# Fitting a nanobody to a methyltransferase DNA-binding domain

How does a binder cover oily side chains when charged ones lie right beside them? That is the problem on this bacterial methylated-DNA-[protein]-cysteine S-methyltransferase DNA binding domain-containing protein, where a largely helical site mixes aliphatic and aromatic residues with lysine and arginine. All structures and binding effects here are computed, and none is an experimental measurement.

Target sequence: MREKKSWRDKLADDKGLPKVERITEKMSKRWGKGTVVIPAPREVNELMRKVPRGKLVTINEIRKTLARRHGATIGCPITTGIFAWISAGAAAEDESEGIKRFTPYWRTLKSGGELNPKYPGGVEGQKVRLESEGHTVITKGKRFFVNNYEKDLVNL

Starting nanobody: QVQLVESVGGLVQPGDSLRLSCAASGPLELFTLVAWFRQVPGKEREFVSHILRFGFTRYADSVEGRFTISRDSAKRTVYLQMNTLAPEDTAAYYCAAVEFSDGDLEVPESYYSWGQGTLVTVSS

Modelled complex:
Amino acid sequence: MREKKSWRDKLADDKGLPKVERITEKMSKRWGKGTVVIPAPREVNELMRKVPRGKLVTINEIRKTLARRHGATIGCPITTGIFAWISAGAAAEDESEGIKRFTPYWRTLKSGGELNPKYPGGVEGQKVRLESEGHTVITKGKRFFVNNYEKDLVNL
Amino acid sequence: QVQLVESVGGLVQPGDSLRLSCAASGPLELFTLVAWFRQVPGKEREFVSHILRFGFTRYADSVEGRFTISRDSAKRTVYLQMNTLAPEDTAAYYCAAVEFSDGDLEVPESYYSWGQGTLVTVSS
């Protein structure tokens, strides 16, 4: 019998999400007018799983897809990245237990093609996976980026 | 710009519990992420916990299972329930908030509003 890990529990607990909400007047100065979708964690994981070997998305492509799926103006700028991180954690738990079809989280980048240092294996582990898939990882100071990442973005 | 005020901390014994609160001067937005950090003198501030609306929470490994973060949006207050306190939990505790970030949410630099801090001492 396999025990569940804390990341998997977070990923599975939707807490009544997704929800579409109006952007408040206060926040419209930063986000624009309209609506925002707060996605379920599993929705973010599902989109990350669709990125094939040799292709990429940034968190921006995930947010755009969520907005389109739910008829919202934008995808949530805060929760989408948090749920991508939860998905990466759950994938590492799956991998550590020998599960082969875990979420390929290294294919999901921050804005501008930047590697997220909080993902399992850190930037070095992610670099190895990305380079094995034909990408070039470059550094700018302490930050790591996929060079020319835009050519490999997938439509979700 | 929300102002944050922590409750008074305290001096407690090992094994005791203490509840801290963090009150906001104005409404917390739907998307405001609130965190607790702590700092031992001479060391960097370290992440303790954060909470988003809808009950999504995260904890540092050193406190998980012992500390519980919660939020009361009607009272504009976030709480940190600290159970099974040990001498290594002695620190100044700070609450912090951010409304927009795709950065590293475990580092102090990602937060724009900070409380003044409150001291928690667990006797050795």
């Amino acid at each position: 019998m396999r025990e569940k890990k804390s990341w998997r529990d977070k990923l599975a607990d939707d807490k009544g999400l997704p929800k579409v909400e109006r952007i408040t007047e206060k926040m419209s100065k930063r986000w624009g007018k309209g609506t925002v979708v707060i996605p379920a964690p599993r929705e973010v994981n599902e989109l990350m799983r669709k990125v094939p070997r040799g292709k990429l998305v940034t968190i921006n492509e995930i947010r755009k897809t969520l907005a389109r799926r739910h008829g919202a103006t934008i995808g949530c700028p805060i929760t989408t990245g948090i749920f991508a991180w939860i998905s990466a954690g759950a994938a590492a738990e799956d991998e550590s237990e020998g599960i082969k079809r875990f979420t390929p989280y290294w294919r999901t980048l921050k804005s501008g093609g930047e590697l997220n240092p909080k993902y399992p294996g850190g930037v070095e582990g992610q670099k190895v996976r990305l380079e094995s898939e034909g990408h070039t990882v470059i550094t700018k100071g302490k930050r790591f980026f996929v060079n020319n990442y835009e050519k490999d973005l997938v439509n979700l | 710009q929300v102002q944050l005020v922590e409750s008074v901390g305290g001096l407690v014994q090992p094994g005791d519990s203490l509840r801290l609160s963090c009150a906001a001067s104005g409404p917390l937005e739907l998307f405001t992420l609130v965190a607790w950090f702590r700092q031992v003198p001479g060391k960097e501030r370290e992440f303790v916990s954060h909470i988003l609306r809808f009950g999504f929470t995260r904890y540092a490994d050193s406190v998980e299972g012992r500390f519980t973060i919660s939020r009361d949006s009607a009272k504009r207050t976030v709480y940190l329930q600290m159970n099974t306190l040990a001498p290594e939990d002695t620190a100044a505790y700070y609450c912090a908030a951010v409304e927009f970030s795709d950065g590293d949410l475990e580092v102090p630099e990602s937060y724009y509003s900070w409380g003044q801090g409150t001291l928690v001492t667990v006797s050795s």

Residues are numbered sequentially along each chain, without an antibody numbering scheme. Each step changes the parent, meaning the best nanobody so far. CDR1, CDR2 and CDR3 are its binding loops.

## Step 1

If we change Phe54 to Gly and Asp104 to Asn, should we expect the binder to improve?

Prediction: No, expect a decline.

In the parent, CDR2's Phe54 rests on target Leu17 and Ile38, while CDR3's Asp104 only grazes target Lys118. The variant cannot be placed reliably. Losing the ring is a plausible cause, but the two changes cannot be separated.

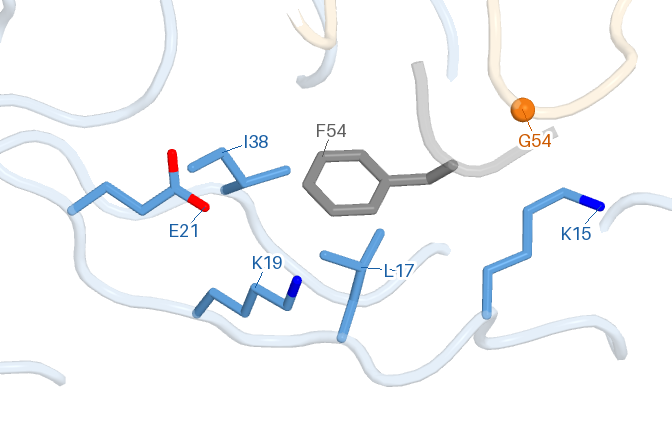
Phe54 to Gly near target Leu17 and Ile38, with the old side chain gray, the new residue orange and the target blue. These views use one predicted model apiece and draw its polar contacts as dashes; only those that persist from model to model count as bonds in the text.

## Step 2

Would changing Leu30 to Thr and Phe56 to Met be a step backward?

Prediction: Yes, binding worsens.

CDR1's Leu30 touches target Glu21, and CDR2's Phe56 lies against target Lys15, Leu17, Pro41 and Phe83. Flexible methionine may replace a flat ring poorly, though the variant's pose is uncertain and either change could matter.

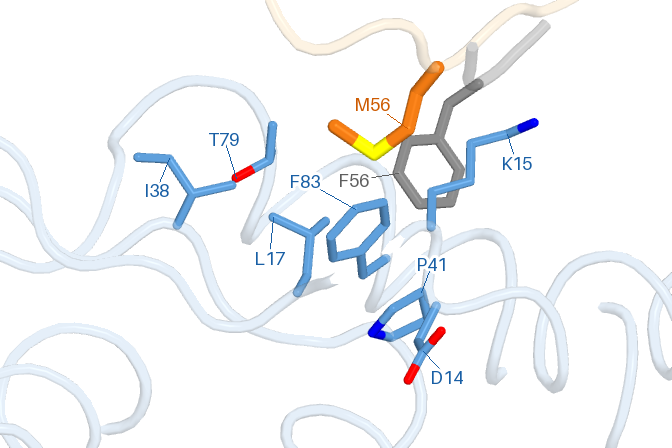
Phe56 to Met near target Lys15, Leu17, Pro41 and Phe83.

## Step 3

Does changing Ser101 to Thr and Glu106 to Asp strengthen binding?

Prediction: Yes, greatly, and this becomes the parent.

Both lie in CDR3. Ser101 only brushes target Pro77 and Ile78, whereas threonine, with its extra methyl group, packs against Ile78. The shorter Asp106 keeps the salt bridge to target Lys118.

Elsewhere, binder Thr32, Leu52 and Arg53 gain contacts with target Ile78, Phe83 and Glu21 respectively, while binder residues 29 to 31 give some up. The credit belongs to the pair.

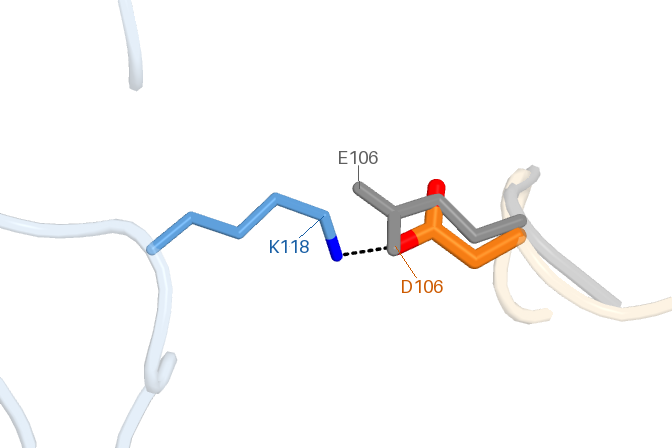
Glu106 to Asp beside target Lys118, with the old binder laid onto the new pose.

## Step 4

If we change Leu30 to Ile and Tyr112 to Asp, should we expect improvement?

Prediction: Yes, and both changes carry forward.

Neither leucine nor isoleucine at 30 holds a steady target contact. In CDR3, Tyr112 skims target Arg30, and its replacement skims target Lys26. Binder Asp102 gains a salt bridge to Arg30. Extra negative charge may suit this basic patch, though its effect is not isolated.

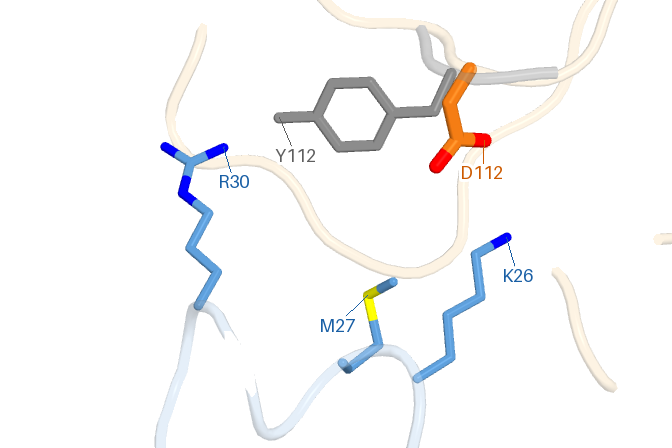
Tyr112 to Asp near target Lys26, Met27 and Arg30.

## Step 5

Would changing Phe54 to Asp set the binder back?

Prediction: Yes, binding worsens sharply.

The parent's ring covers target Leu17, Ile38 and Thr79, and without it no dependable pose emerges. This patch probably needs nonpolar cover, which a small, water-loving carboxylate cannot supply.

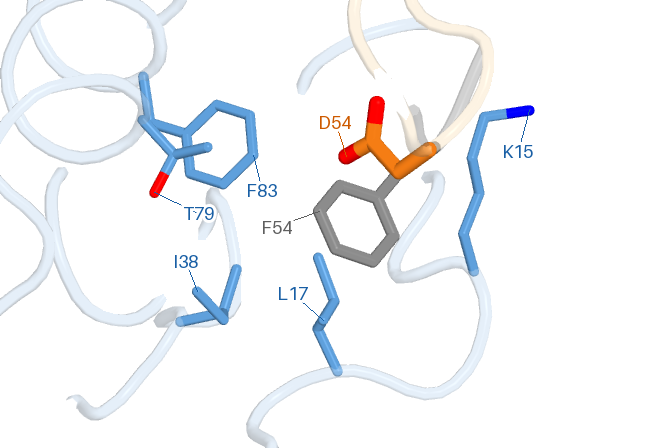
Phe54 to Asp near target Leu17, Ile38 and Thr79.

## Step 6

Does changing Phe56 to Tyr and Thr101 to Pro strengthen binding?

Prediction: No, binding gets much weaker.

Phe56 sits among target Lys15, Pro41, Phe83 and Ile86, with Thr101 on target Ile78. The variant's placement is unresolved. A hydroxyl might crowd the ring's pocket, or proline might distort CDR3.

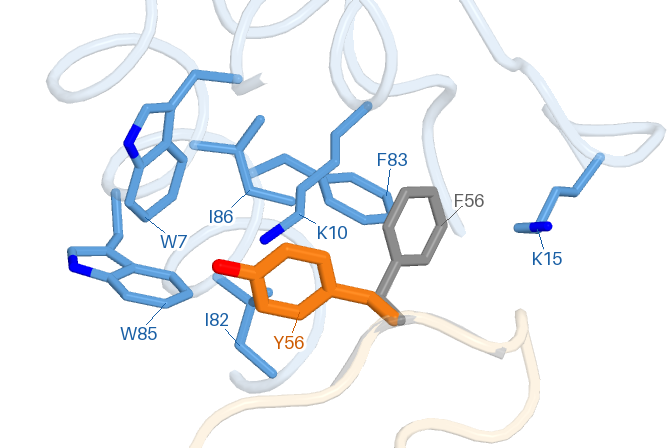
Phe56 to Tyr near target Lys15, Phe83 and Ile86, with the variant laid onto the parent's pose.

## Step 7

If we change Phe100 to Trp, should we expect a better binder?

Prediction: No, expect a decline.

This CDR3 phenylalanine contacts target Met27, Trp31, Val36 and Cys76. Tryptophan trades Cys76 for Ile74 and Pro77, while binder Leu105 loses target Ile78. The larger ring reaches farther but may unsettle the loop.

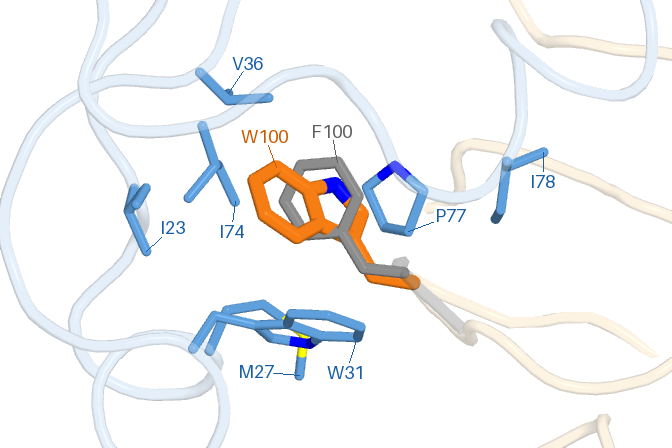
Phe100 to Trp among target Met27, Trp31, Val36, Ile74 and Pro77.

## Step 8

Would changing Phe100 to Leu be a step backward?

Prediction: No, it is a step forward and the new parent.

Leucine keeps target Met27 and Trp31 but releases Val36 and Cys76. Binder Asp112 takes over from Glu99 in a salt bridge to target Lys26. Leucine may let CDR3 settle more comfortably, so touching more residues need not mean fitting better.

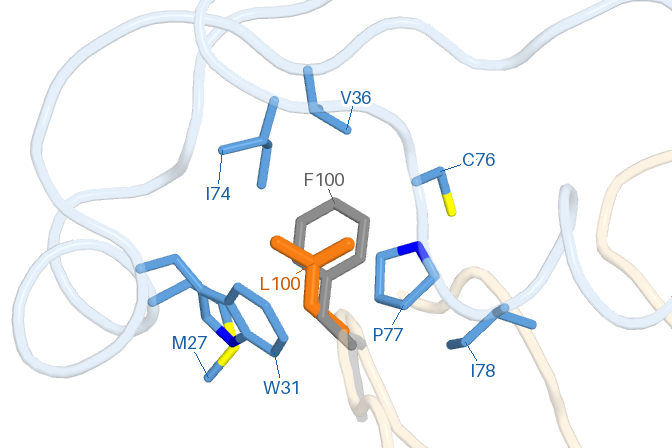
Phe100 to Leu near target Met27, Trp31, Val36 and Cys76.

## Step 9

Does changing Arg53 to Ile and Phe54 to Tyr tighten binding?

Prediction: No, binding weakens greatly.

CDR2 loses Arg53's salt bridge to target Glu21, and Ile53 leans on target Ile38 instead. Tyr54 keeps target Leu17, reaches Lys19 and hydrogen-bonds to Glu21, but leaves Ile38 and Thr79. The nanobody shifts, pulling its Thr32 off target Ile78 and its Leu52 off Thr79 and Phe83. The new contacts apparently cannot repay these losses.

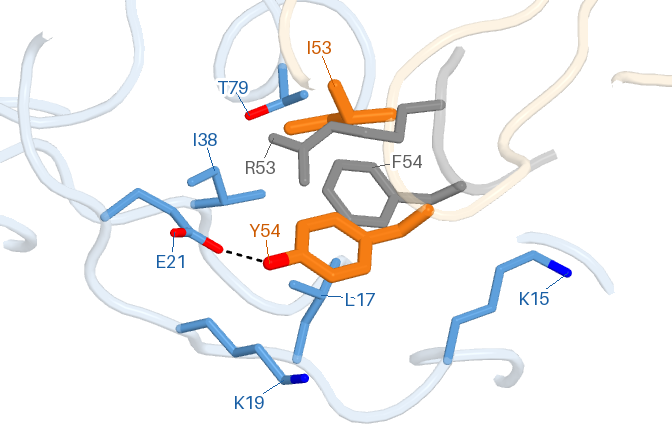
Arg53 to Ile and Phe54 to Tyr near target Leu17, Lys19, Glu21 and Ile38.

## Step 10

If we change Phe54 to Gly and Leu100 to Val, should the binder improve?

Prediction: No, expect a steep decline.

One change strips the ring from target Leu17, Ile38 and Thr79. The other shortens the side chain facing target Met27 and Trp31. No trustworthy pose results, and either loss could be responsible.

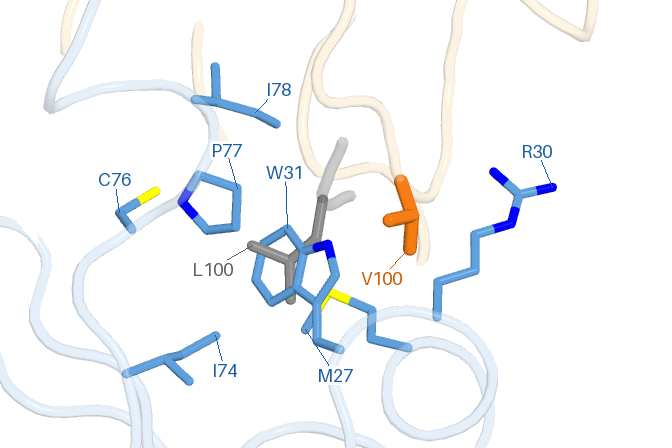
Leu100 to Val near target Met27 and Trp31.

## Step 11

Would changing Ser113 to Glu be a setback?

Prediction: No, it is more like standing still, and the parent stays.

CDR3's Ser113 hardly reaches target Lys26. Glutamate forms a salt bridge there, but binder Asp112 loses its own, and Phe56 slips off target Lys10. The two acids seem to compete for one partner.

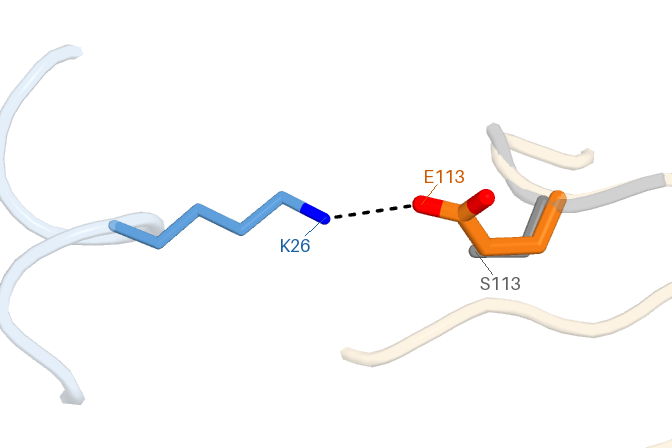
Ser113 to Glu beside target Lys26.

## Step 12

Does changing Glu99 to Asp strengthen binding?

Prediction: No, binding becomes far weaker.

In CDR3, Glu99 hydrogen-bonds to target Thr24 and lies against Met27. Aspartate keeps only Met27. The pose shifts, taking binder Thr32 and Leu33 off target Ile78, and Leu52 off Phe83. Since the charge is unchanged, glutamate's reach probably matters.

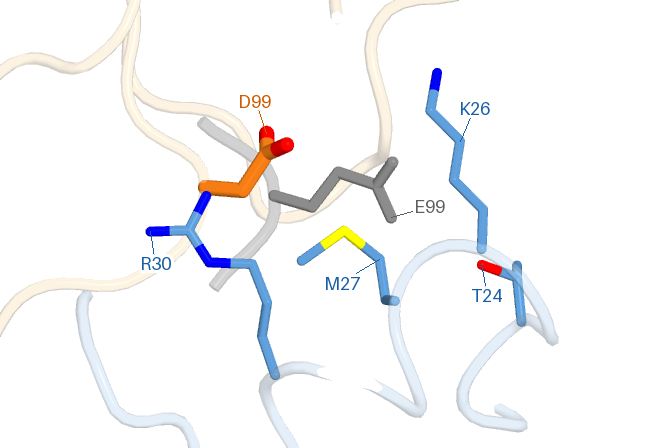
Glu99 to Asp near target Thr24 and Met27.

## Step 13

If we change Phe56 to Leu, should we expect a gain?

Prediction: No, expect a large decline.

Phe56 nestles among target Lys10, Lys15, Pro41, Phe83 and Ile86. With leucine, the binder's position becomes uncertain. Being hydrophobic is apparently insufficient here, and the ring's size and flat shape may be what fits.

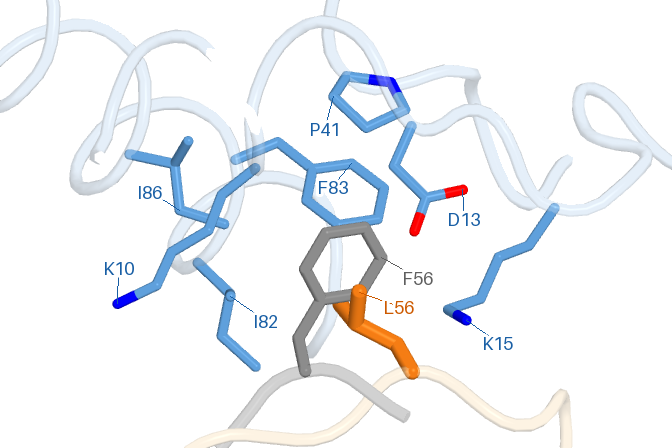
Phe56 to Leu among target Lys10, Lys15, Pro41, Phe83 and Ile86.

## Step 14

Would changing Phe56 to Trp and Asp106 to Tyr be a step backward?

Prediction: Yes, binding worsens greatly.

Tryptophan puts a bigger ring at that same pocket, while tyrosine removes the charge paired with target Lys118. Without a credible pose, crowding and the lost salt bridge both remain possible explanations.

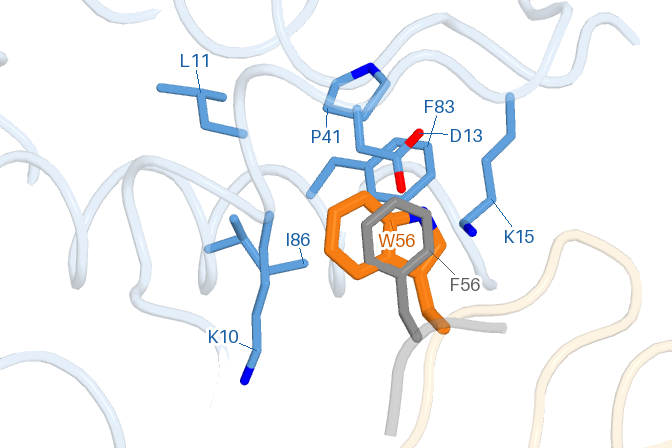
Phe56 to Trp near target Lys10, Pro41, Phe83 and Ile86.

## Step 15

Does changing Arg58 to Trp and Leu100 to Ile strengthen binding?

Prediction: No, binding is much weaker.

CDR2's Arg58 lies on target Trp85 and Lys118, whereas tryptophan meets Ile82, Trp85 and Ile86. Ile100 adds target Arg30 to Met27 and Trp31. However, the binder moves, and its Leu33, Leu52 and Phe54 lose target Ile78, Phe83 and Thr79 respectively. Local gains seem to cost central packing.

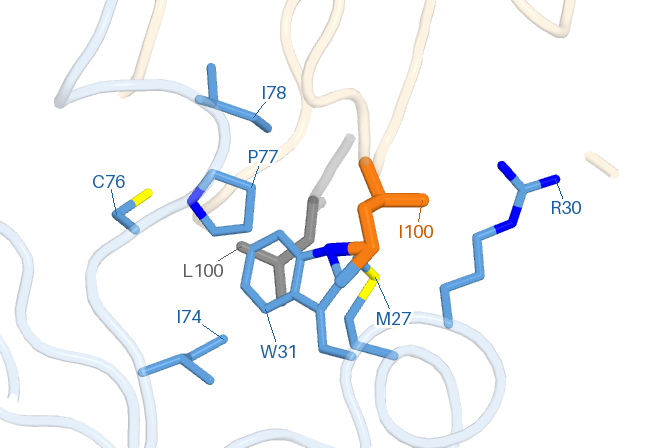
Leu100 to Ile near target Met27, Arg30 and Trp31.

## Step 16

If we change Leu100 to Val and Thr101 to Tyr, should we expect improvement?

Prediction: No, expect a severe decline.

Valine offers less reach toward target Met27 and Trp31, and tyrosine puts a bulky ring where threonine meets target Ile78. Either could spoil the fit, but the pose is too uncertain to tell.

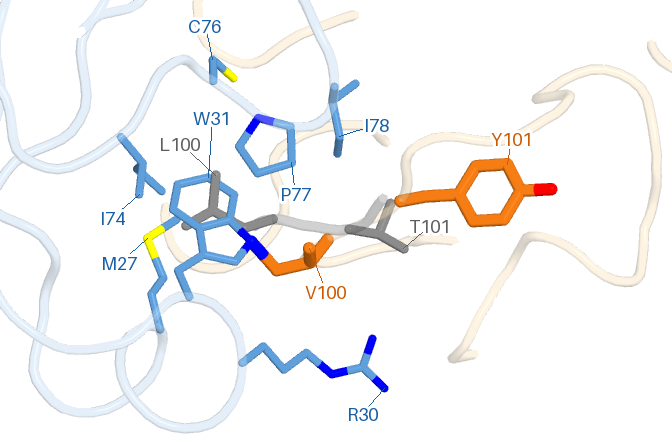
Leu100 to Val and Thr101 to Tyr near target Met27, Trp31 and Ile78.

## Step 17

Would changing Val98 to Ala and Leu100 to Val set the binder back?

Prediction: Yes, binding worsens substantially.

CDR3's Val98 makes only a glancing contact with target Ile78, while Leu100 rests on Met27 and Trp31. The variant has no reliable pose. Valine at 100 recurs in steps 10 and 16, which casts suspicion on it, though it is never tested alone.

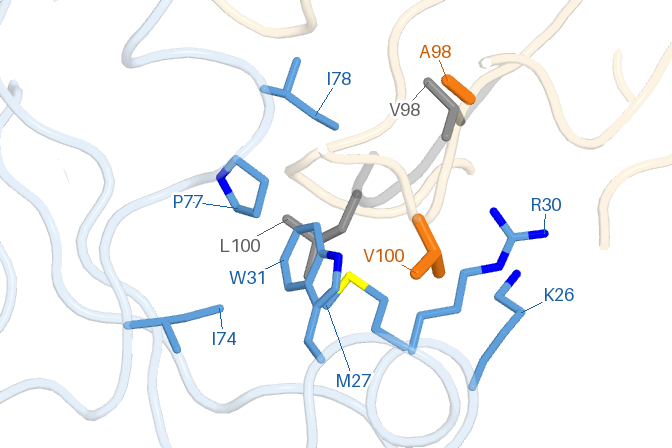
Val98 to Ala and Leu100 to Val near target Met27, Trp31 and Ile78.

## Step 18

Does changing Glu99 to Leu and Asp112 to Gln strengthen binding?

Prediction: No, binding falls off sharply.

Leu99 still touches target Met27 but cannot hydrogen-bond to Thr24. Neutral Gln112 gives up the salt bridge to target Lys26 and merely brushes Met27. Binder Phe54 also loses target Thr79. Removing both acids plausibly loosens CDR3's hold on this basic edge.

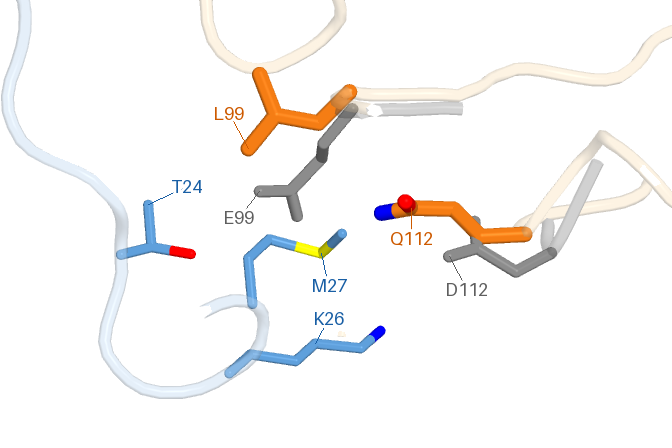
Glu99 to Leu and Asp112 to Gln near target Thr24, Lys26 and Met27.

## What this target wants

The best design comes from step 8 and carries Leu30 to Ile, Phe100 to Leu, Ser101 to Thr, Glu106 to Asp and Tyr112 to Asp. It is predicted to bind far better than the start, with a confidently modelled interface.

Final nanobody: QVQLVESVGGLVQPGDSLRLSCAASGPLEIFTLVAWFRQVPGKEREFVSHILRFGFTRYADSVEGRFTISRDSAKRTVYLQMNTLAPEDTAAYYCAAVELTDGDLDVPESYDSWGQGTLVTVSS

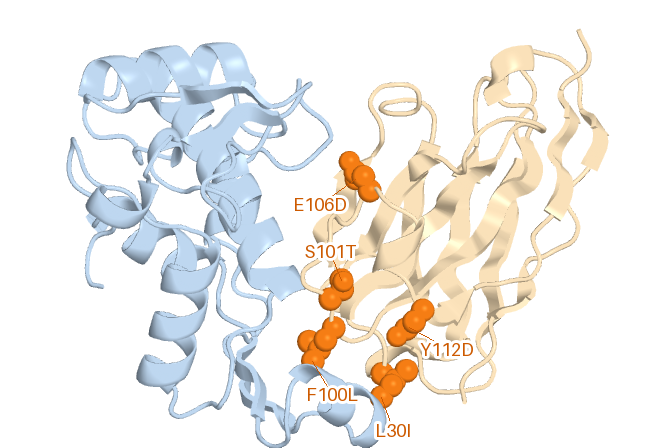
The whole final complex, with the target pale blue, the binder pale orange and side chains that differ from the start as orange spheres.

The predictions favor a closely fitted nonpolar center. Binder Phe54 covers target Leu17 and Ile38, and Phe56 sits by Pro41, Phe83 and Ile86. No variant replacing either ring improves on its parent. Binder Thr32, Leu33, Thr101 and Leu105 gather around target Ile78, while Leu52 spans Thr79, Ile82 and Phe83. Facing target Met27 and Trp31, leucine at binder position 100 is preferred to phenylalanine or tryptophan.

Around this center, they favor complementary polar partners. Binder Asp102 pairs with target Arg30, Asp104 and Asp106 with Lys118, and Asp112 with Lys26. Binder Arg53 meets target Glu21, and the framework's Glu64 meets Lys4. Position 99 appears to need both glutamate's length and its polar tip to bond with target Thr24.

The predictions discourage a charge at binder position 54, a smaller aliphatic side chain at 56, extra bulk at 100 and new contacts that displace the central packing. An additional acid aimed at an already paired lysine offers no expected gain.